A lone phenylalanine, the only aromatic residue in the site, sits among alanines, valines and prolines on this antibiotic biosynthesis monooxygenase from Bacillota. The binder is a nanobody. Every structure here is computed, and every effect on binding is a prediction rather than a measurement.

The target sequence, possibly a single domain: MIRVVATFTLKPGHVQEAVEMVRELVELTRREAGCAAYDLAQSTKDEDVLVVLEAWESQAHLDAHSASAHFTAIVPRLAALCAVPPVVDTFTQLI

The starting nanobody: QVQLVESGGGLVQAGGSLRLSCVVSGSILSNGIYGWYRQAPGKQRELVAAINNFGETDYVDSVKGRFTISKDNAKKTVYLQMNSLKPEDTADYFCNLFGSPSSGGFVWGQGTQVTVSS

In silico complex, binder last:
């Protein structure tokens, strides 16, 4: 299982717009083969910080996700709402 | 491994044009989402333009109609054509690969400086 934490630090005033974009991304991504989890969450300390918490059955499934129509259409637009570049960290699940 | 090398920056007068190039090694250009970011002195790095696997492009409002992102798969190169340059466009410009297939992270070039004089 591969776990992913994608962090989006938004420009002030853009949270609602970002959530609306990510709703479609989440819905389509959850239908992908090998997607075990794909959840949007907001930081309790900073309302402008959103994370996507992901779980993929394999690297091949994660790679296919990164090439998908919904990822490639939505992620650049979401990045344009960010105050800083998005940060993506991947992990091999141990427990 | 993917490496990105930018070139084409320099000093240009306001109203002028520059074309930035980003040579990509270690990956098939058509499989990735590529972008140009910029960082002005004392500012955070911001997205300028992006191009996806299908050739679809996106721009921040401040550069729409003036900048064009494109790619040439045969040359493994991503371009940023910058027209009608303004002093506000002065920055370090960085090529970026979104979500590398092999790492899940962002890959950056070393940057190229653009200075627009009035």
């Amino acid at each position: 299982m591969i776990r992913v934490v994608a962090t989006f630090t938004l420009k002030p005033g853009h949270v609602q717009e970002a959530v609306e974009m990510v709703r479609e991304l989440v819905e389509l991504t959850r239908r992908e083969a090998g997607c075990a989890a794909y959840d949007l969450a907001q930081s309790t300390k900073d309302e402008d910080v959103l994370v996507v918490l992901e779980a993929w059955e394999s690297q091949a499934h994660l790679d296919a996700h990164s090439a998908s129509a919904h990822f490639t259409a939505i992620v650049p637009r979401l990045a344009a709402l960010c105050a800083v570049p998005p940060v993506v960290d991947t992990f091999t699940q141990l427990i | 491994q993917v490496q990105l090398v930018e070139s084409g920056g320099g000093l240009v007068q306001a109203g002028g044009s520059l074309r930035l190039s980003c040579v990509v090694s270690g990956s098939i250009l058509s499989n990735g989402i590529y972008g140009w970011y910029r960082q002005a002195p004392g500012k955070q790095r911001e997205l300028v333009a992006a191009i996806n696997n299908f050739g679809e492009t996106d721009y921040v409002d401040s550069v729409k109609g003036r900048f064009t992102i494109s790619k040439d798969n045969a040359k493994k190169t991503v371009y940023l054509q910058m027209n009608s340059l303004k002093p506000e466009d002065t920055a370090d410009y960085f090529c970026n690969l979104f979500g590398s297939p092999s790492s899940g992270g962002f890959v950056w070039g070393q940057g190229t400086q653009v200075t627009v004089s009035s």

Numbering runs sequentially along each chain, with no antibody scheme. That phenylalanine is target F71. At the start, the binder's CDR1 and CDR2 meet the helical surface around it, framework residues cover target A79, A80, V84 and P85, and CDR3 reaches target Q59, D63, P86 and V88. Each trial edits the incumbent, the best binder so far, and is compared with it.

Q: Trial 1 changes G to Y at position 99 in CDR3, where glycine only grazes target S66. Is this a predicted upgrade?

A: Yes, and Y99 joins the incumbent. The ring rests on target V88, and binder I33 gains target P76, although binder F106 leaves V88 and binder N53 loses a hydrogen bond. The ring probably covers nonpolar surface that glycine cannot reach.

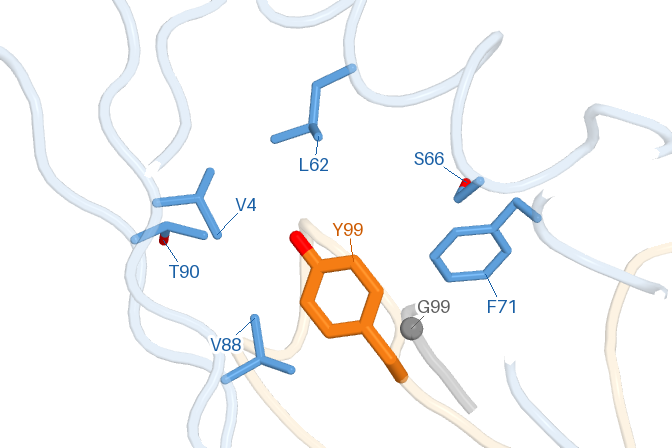
G to Y at position 99 near target L62, S66 and V88, with the old side chain gray, the new one orange and target residues blue. Each close-up shows one of several predicted models, with close polar atoms joined by dashes; the text follows the consensus of the predictions, so the two can differ.

Q: Trial 2 changes P to V at position 101 and F to Y at position 106, both in CDR3. The proline touches target L62 and S66, the phenylalanine target P86. How is predicted binding affected?

A: Negatively. Binder Y106 adds a hydrogen bond to the backbone of target P86, but V101 trades the proline's partners for target Q59. Losing proline's stiffness may matter, though the edits cannot be separated.

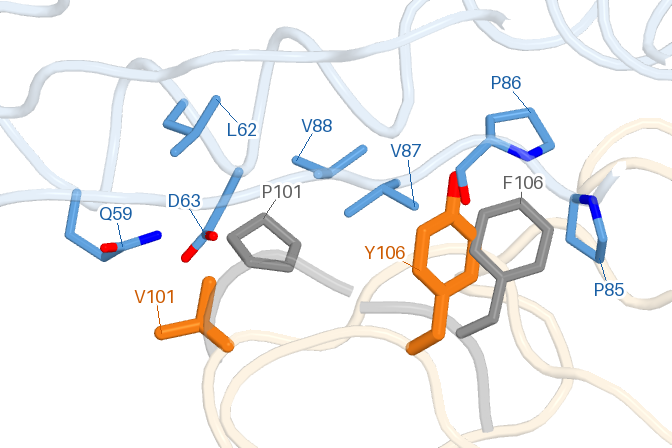
P to V at position 101 and F to Y at position 106, near target Q59, L62 and P86.

Q: Trial 3 changes Y to G at position 34 in CDR1, which has no steady target contact, and Y to N at position 99, which lies on target V88. Is the predicted effect affinity-enhancing, affinity-reducing or neutral?

A: Strongly affinity-reducing. Neither new residue holds a contact, the pose shifts, and the framework loses target V84 and A79. Binder Y34 may support the loops from behind, but it is not tested alone.

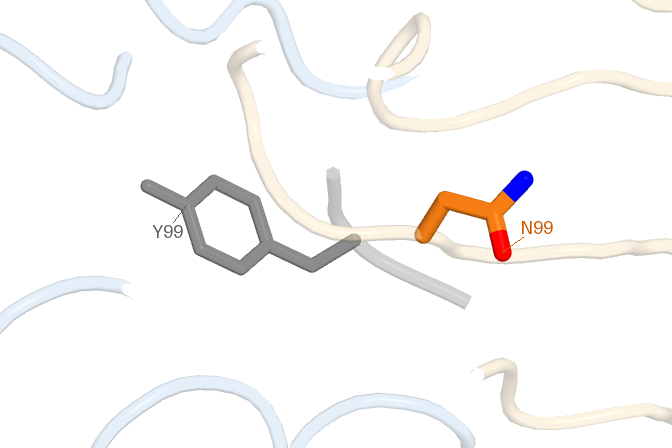
Y to N at position 99, with the old binder laid onto the new pose and no target residue near enough to draw.

Q: Trial 4 changes I to Y at position 33 in CDR1, nestled against target F71, T72 and P76. Should the binder bind better or worse?

A: Much worse, by prediction, and no reliable pose emerges. A space that suits isoleucine is probably too tight for a long, rigid ring.

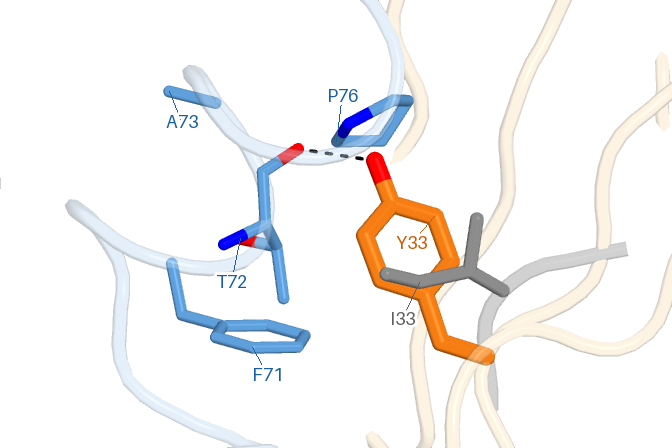
I to Y at position 33, beside target F71, T72 and P76.

Q: Trial 5 changes F to T at position 54 in CDR2, whose ring leans on target A69. Is that a predicted upgrade?

A: No, it is a large downgrade, and the binder cannot be placed with confidence. Threonine likely offers too little surface to cover the alanine.

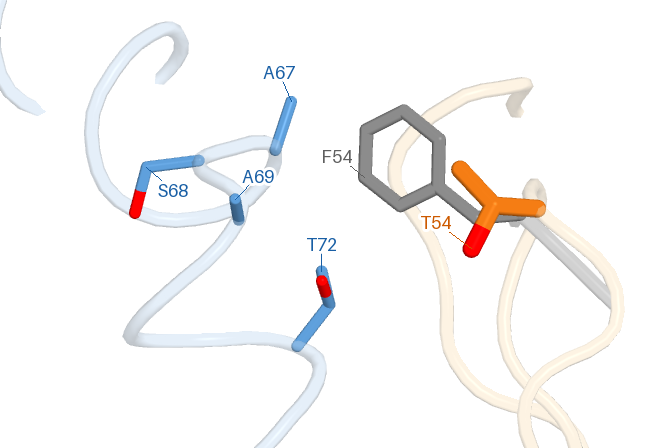
F to T at position 54 near target A67, S68 and A69, with the variant laid onto the earlier pose.

Q: Trial 6 changes P to M at position 101, against target L62 and S66, and G to S at position 104 in CDR3, which brushes target V88. What happens to predicted binding?

A: It weakens. Binder M101 settles on target V88 while Y99 loses it, and S104 only skims target V88 and D89. The methionine may simply displace a neighbour.

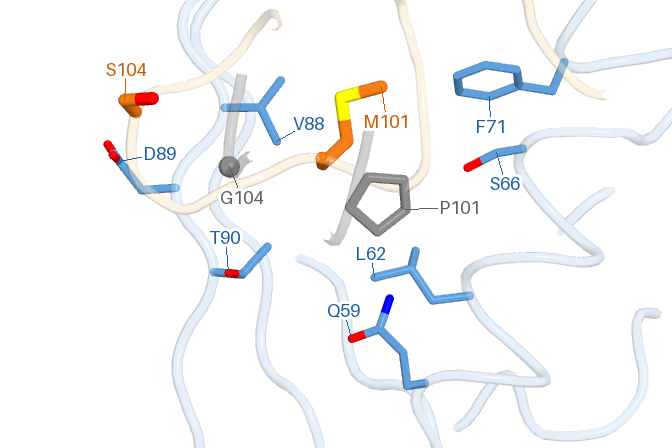
P to M at position 101 and G to S at position 104, near target L62, S66, V88 and D89.

Q: Trial 7 changes F to K at position 106, which rests on target P86. How does the prediction class it: enhancing, reducing or neutral?

A: Sharply reducing. Binder K106 hydrogen-bonds to the backbone of target P86 but no longer packs against it. A charge is probably unwelcome on this nonpolar stretch.

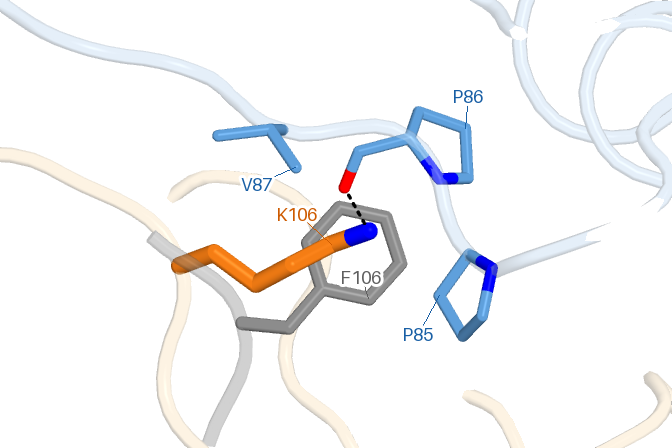
F to K at position 106, beside target P85, P86 and V87.

Q: Trial 8 changes N to S at position 52 in CDR2, which touches target T72 and hydrogen-bonds to its backbone. Is binding expected to be better or worse?

A: Far worse, with no trustworthy pose. Serine is also polar, but may be too short to make the same bond.

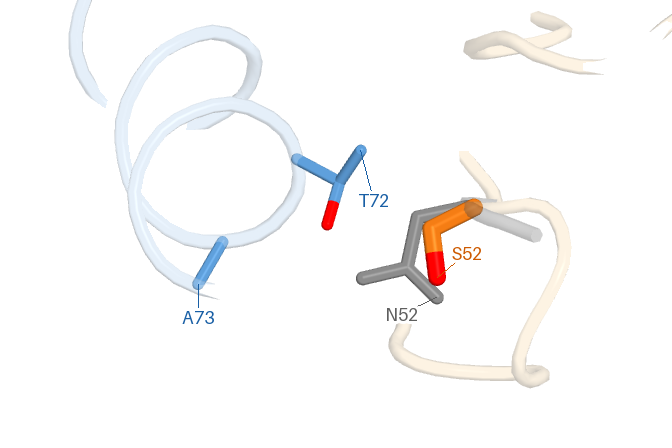
N to S at position 52 near target T72 and A73, with the variant laid onto the earlier pose.

Q: Trial 9 changes Y to W at position 99, on target V88, and P to W at position 101, on target L62 and S66. Is the pair a predicted upgrade?

A: No, it is a steep downgrade, and the pose becomes uncertain. Two tryptophans so close together may overcrowd CDR3.

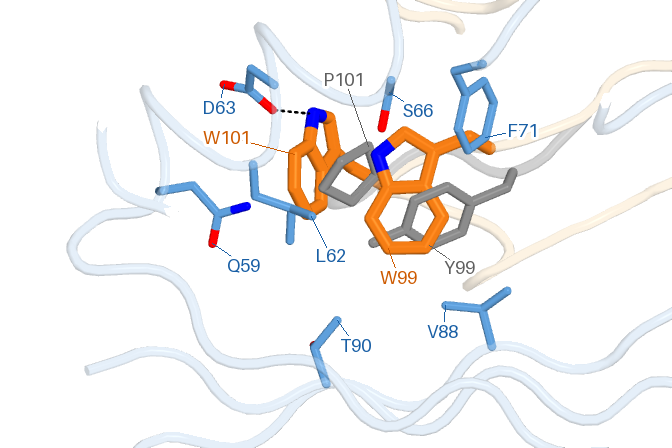
Y to W at position 99 and P to W at position 101, near target L62, S66 and V88.

Q: Trial 10 changes F to Y at position 54, on target A69, and D to F at position 58 in CDR2, against target R77. How does predicted binding respond?

A: Very positively, and both edits enter the incumbent. Binder Y54 keeps target A69, adds S68 and hydrogen-bonds to the backbone of A67, while F58 spreads over target P76, R77 and A80. Binder N53 regains its bond to target A67, and N52 adds one to T72. The hydroxyl and the broader nonpolar cover both plausibly help, but neither is isolated.

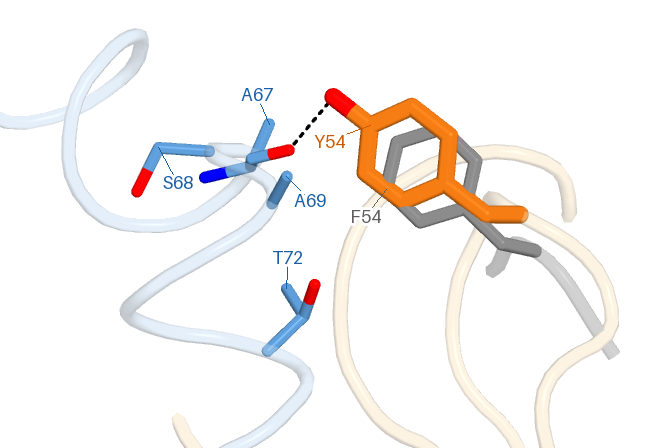
F to Y at position 54, beside target A67, S68 and A69.

Q: Trial 11 changes F to W at position 58, covering target P76, R77 and A80, and Y to H at position 99, now touching target L62, S66 and V88. Is this predicted to enhance affinity, reduce it or leave it alone?

A: To reduce it greatly. Binder W58 keeps only target R77 and H99 barely reaches S66, although binder F98 picks up target F71 and V88. The larger ring may fit the helix poorly, but either edit could be responsible.

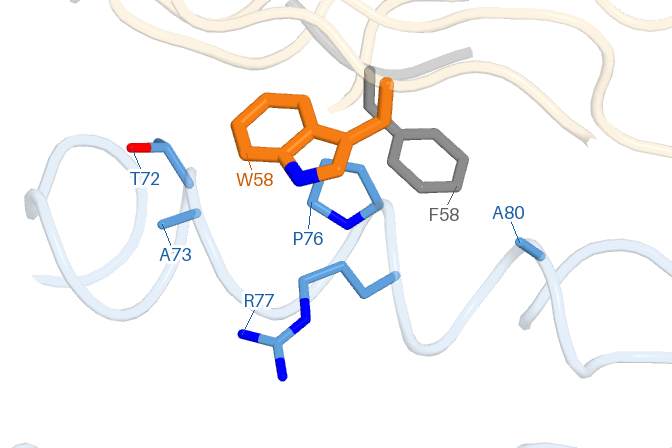
F to W at position 58, near target P76, R77 and A80.

Q: Trial 12 changes Y to R at position 54, which engages target A67, S68 and A69, and F to M at position 58, over target P76, R77 and A80. Should binding be better or worse?

A: Much worse in the model, which finds no dependable pose. Flexible chains are probably poor substitutes for one or both flat rings.

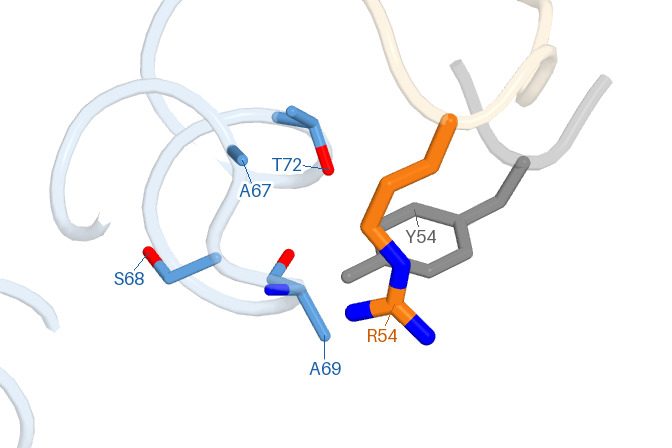
Y to R at position 54, near target A67, S68 and A69.

Q: Trial 13 changes N to D at position 52, which hydrogen-bonds to both the backbone and side chain of target T72. Is it a predicted upgrade?

A: No, a downgrade. Binder D52 still touches target T72 but loses the bonds, and Y54 slips off target S68. Aspartate has the same shape without the amide's hydrogen donor, which likely explains the loss.

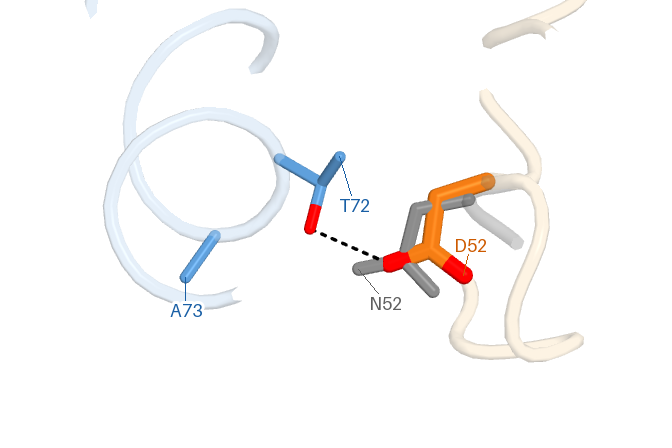
N to D at position 52, beside target T72 and A73.

Q: Trial 14 changes only Y to N at position 99, against target L62, S66 and V88. How is predicted binding affected?

A: Hardly at all, so the incumbent keeps Y99. Binder N99 just grazes target S66, but F98 takes up target F71 and V88, and binder S100 meets target D63. Neighbours apparently compensate. This casts suspicion on the edits at positions 34 and 58 in trials 3 and 11, without proving them responsible.

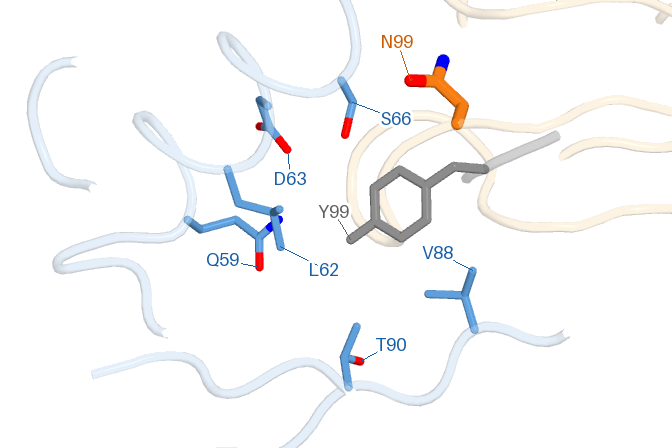
Y to N at position 99, near target L62, S66 and V88.

Q: Trial 15 changes N to R at position 52, the hydrogen-bonding partner of target T72. Is the expected effect on affinity enhancing, reducing or neutral?

A: Heavily reducing. Binder R52 bonds to target T72 and the backbone of A69 and touches A73, but binder N53 and Y54 both lose their bonds to target A67. The long side chain seems to unseat its own loop.

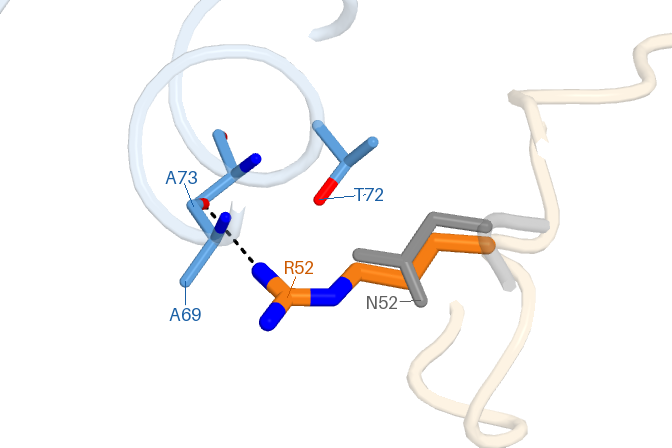
N to R at position 52, near target A69, T72 and A73.

Q: Trial 16 changes N to K at position 52, bonded to target T72, and Y to N at position 54, which spans target A67 to A69. Is binding predicted to be better or worse?

A: Worse. Binder K52 touches target T72 without bonding, and N54 has no steady contact. Binder N53 also loses target A67, and I33 loses V75. The hydrogen-bond network of CDR2 appears to unravel.

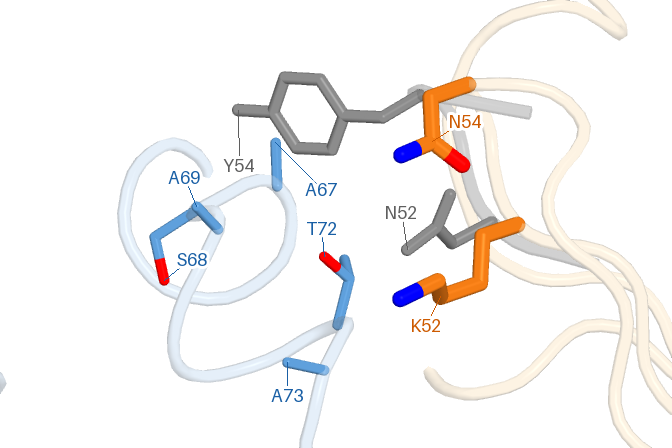
N to K at position 52 and Y to N at position 54, near target A67, A69 and T72.

Q: Trial 17 changes P to L at position 101, now against target D63, and G to V at position 104, which skims target V88 and T90. Is this a predicted upgrade?

A: No, it is a downgrade. Binder V104 packs against target L62, V88 and T90, and F98 and F106 gain contacts too, while L101 barely meets D63. The contacts do not explain the drop, though altered loop shape might.

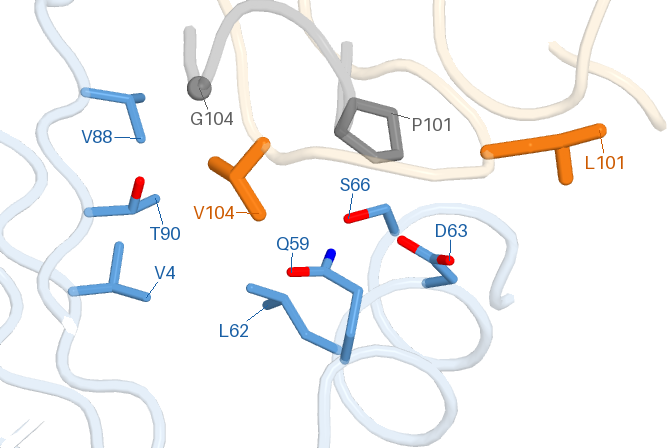
P to L at position 101 and G to V at position 104, near target L62, D63, V88 and T90.

Q: Trial 18 changes Y to M at position 54, engaged with target A67, S68 and A69, and P to Y at position 101, on target D63. What is the effect on predicted binding?

A: Negative. Binder Y101 reaches target I2, Q59, L62 and T90, but M54 holds nothing steadily. The wider reach of CDR3 probably cannot repay the lost ring in CDR2.

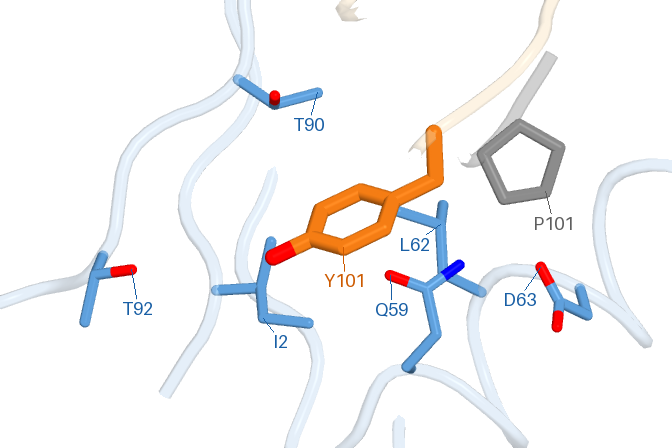
P to Y at position 101, near target I2, Q59, L62 and T90.

Q: Trial 19 changes G to N at position 104, which brushes target V88 and T90, and F to T at position 106, on target P86 and V88. Is the predicted effect enhancing, reducing or neutral?

A: Enhancing, and both edits are kept. Binder N104 only skims target Q59, V88 and T90, and T106 barely meets P86, but binder F98 now lies against target F71, P86 and V88. The smaller residue at position 106 may make room for it. That is tentative, since the edits come together and F98 also gains contacts in variants that do not improve.

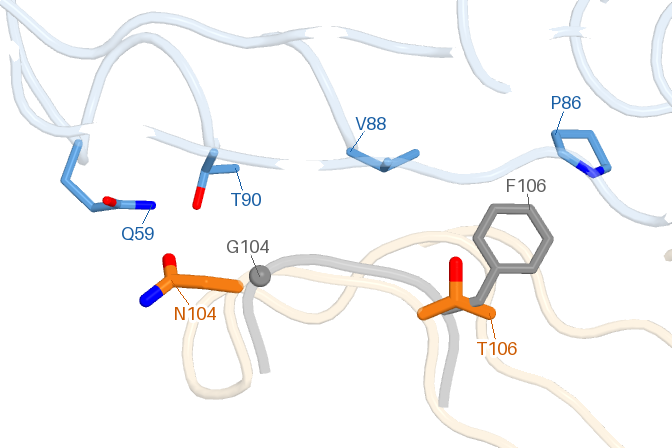
G to N at position 104 and F to T at position 106, near target Q59, P86, V88 and T90.

The overall best design carries Y54, F58, Y99, N104 and T106. It has a confidently modelled interface and is predicted to bind far better than the start.

Its sequence: QVQLVESGGGLVQAGGSLRLSCVVSGSILSNGIYGWYRQAPGKQRELVAAINNYGETFYVDSVKGRFTISKDNAKKTVYLQMNSLKPEDTADYFCNLFYSPSSNGTVWGQGTQVTVSS

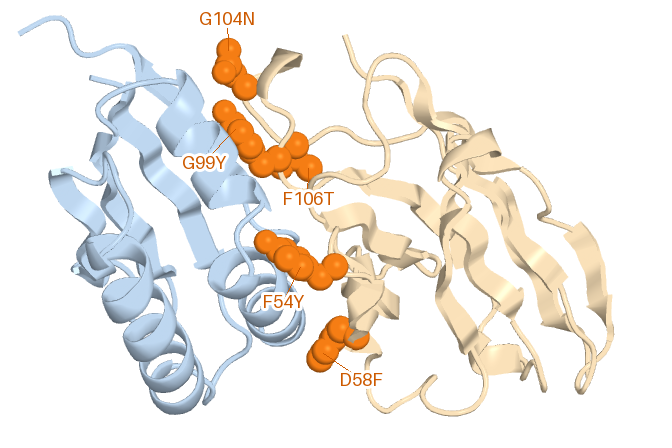
The whole final complex, with the target pale blue, the binder pale orange and the side chains that differ from the start as orange spheres.

For this target, the predictions favor snug nonpolar cover with a few well-placed hydrogen bonds. Binder I33 suits the surface around target F71, T72, V75 and P76, where tyrosine fares badly. Position 52 favors asparagine, bonding to target T72, over shorter, longer or charged replacements. Position 54 favors an aromatic ring, with tyrosine joining binder N53 at the backbone of target A67, and position 58 favors phenylalanine over target P76, R77 and A80. The untested framework residues Y37, Q44, R45, L47 and W108 hold the target's stretch from P76 to P85.

In CDR3, the favored arrangement has binder F98 against target F71 and V88, and the small, neutral pair N104 and T106 nearby. Tyrosine beats glycine at position 99, though asparagine does about as well as tyrosine once CDR2 is improved. Binder P101 and Y34 are best kept, with the caveat that neither is tested alone. The predictions discourage lysine at position 106, tryptophan at the positions tried, and any new contact that costs CDR2 its hydrogen bonds.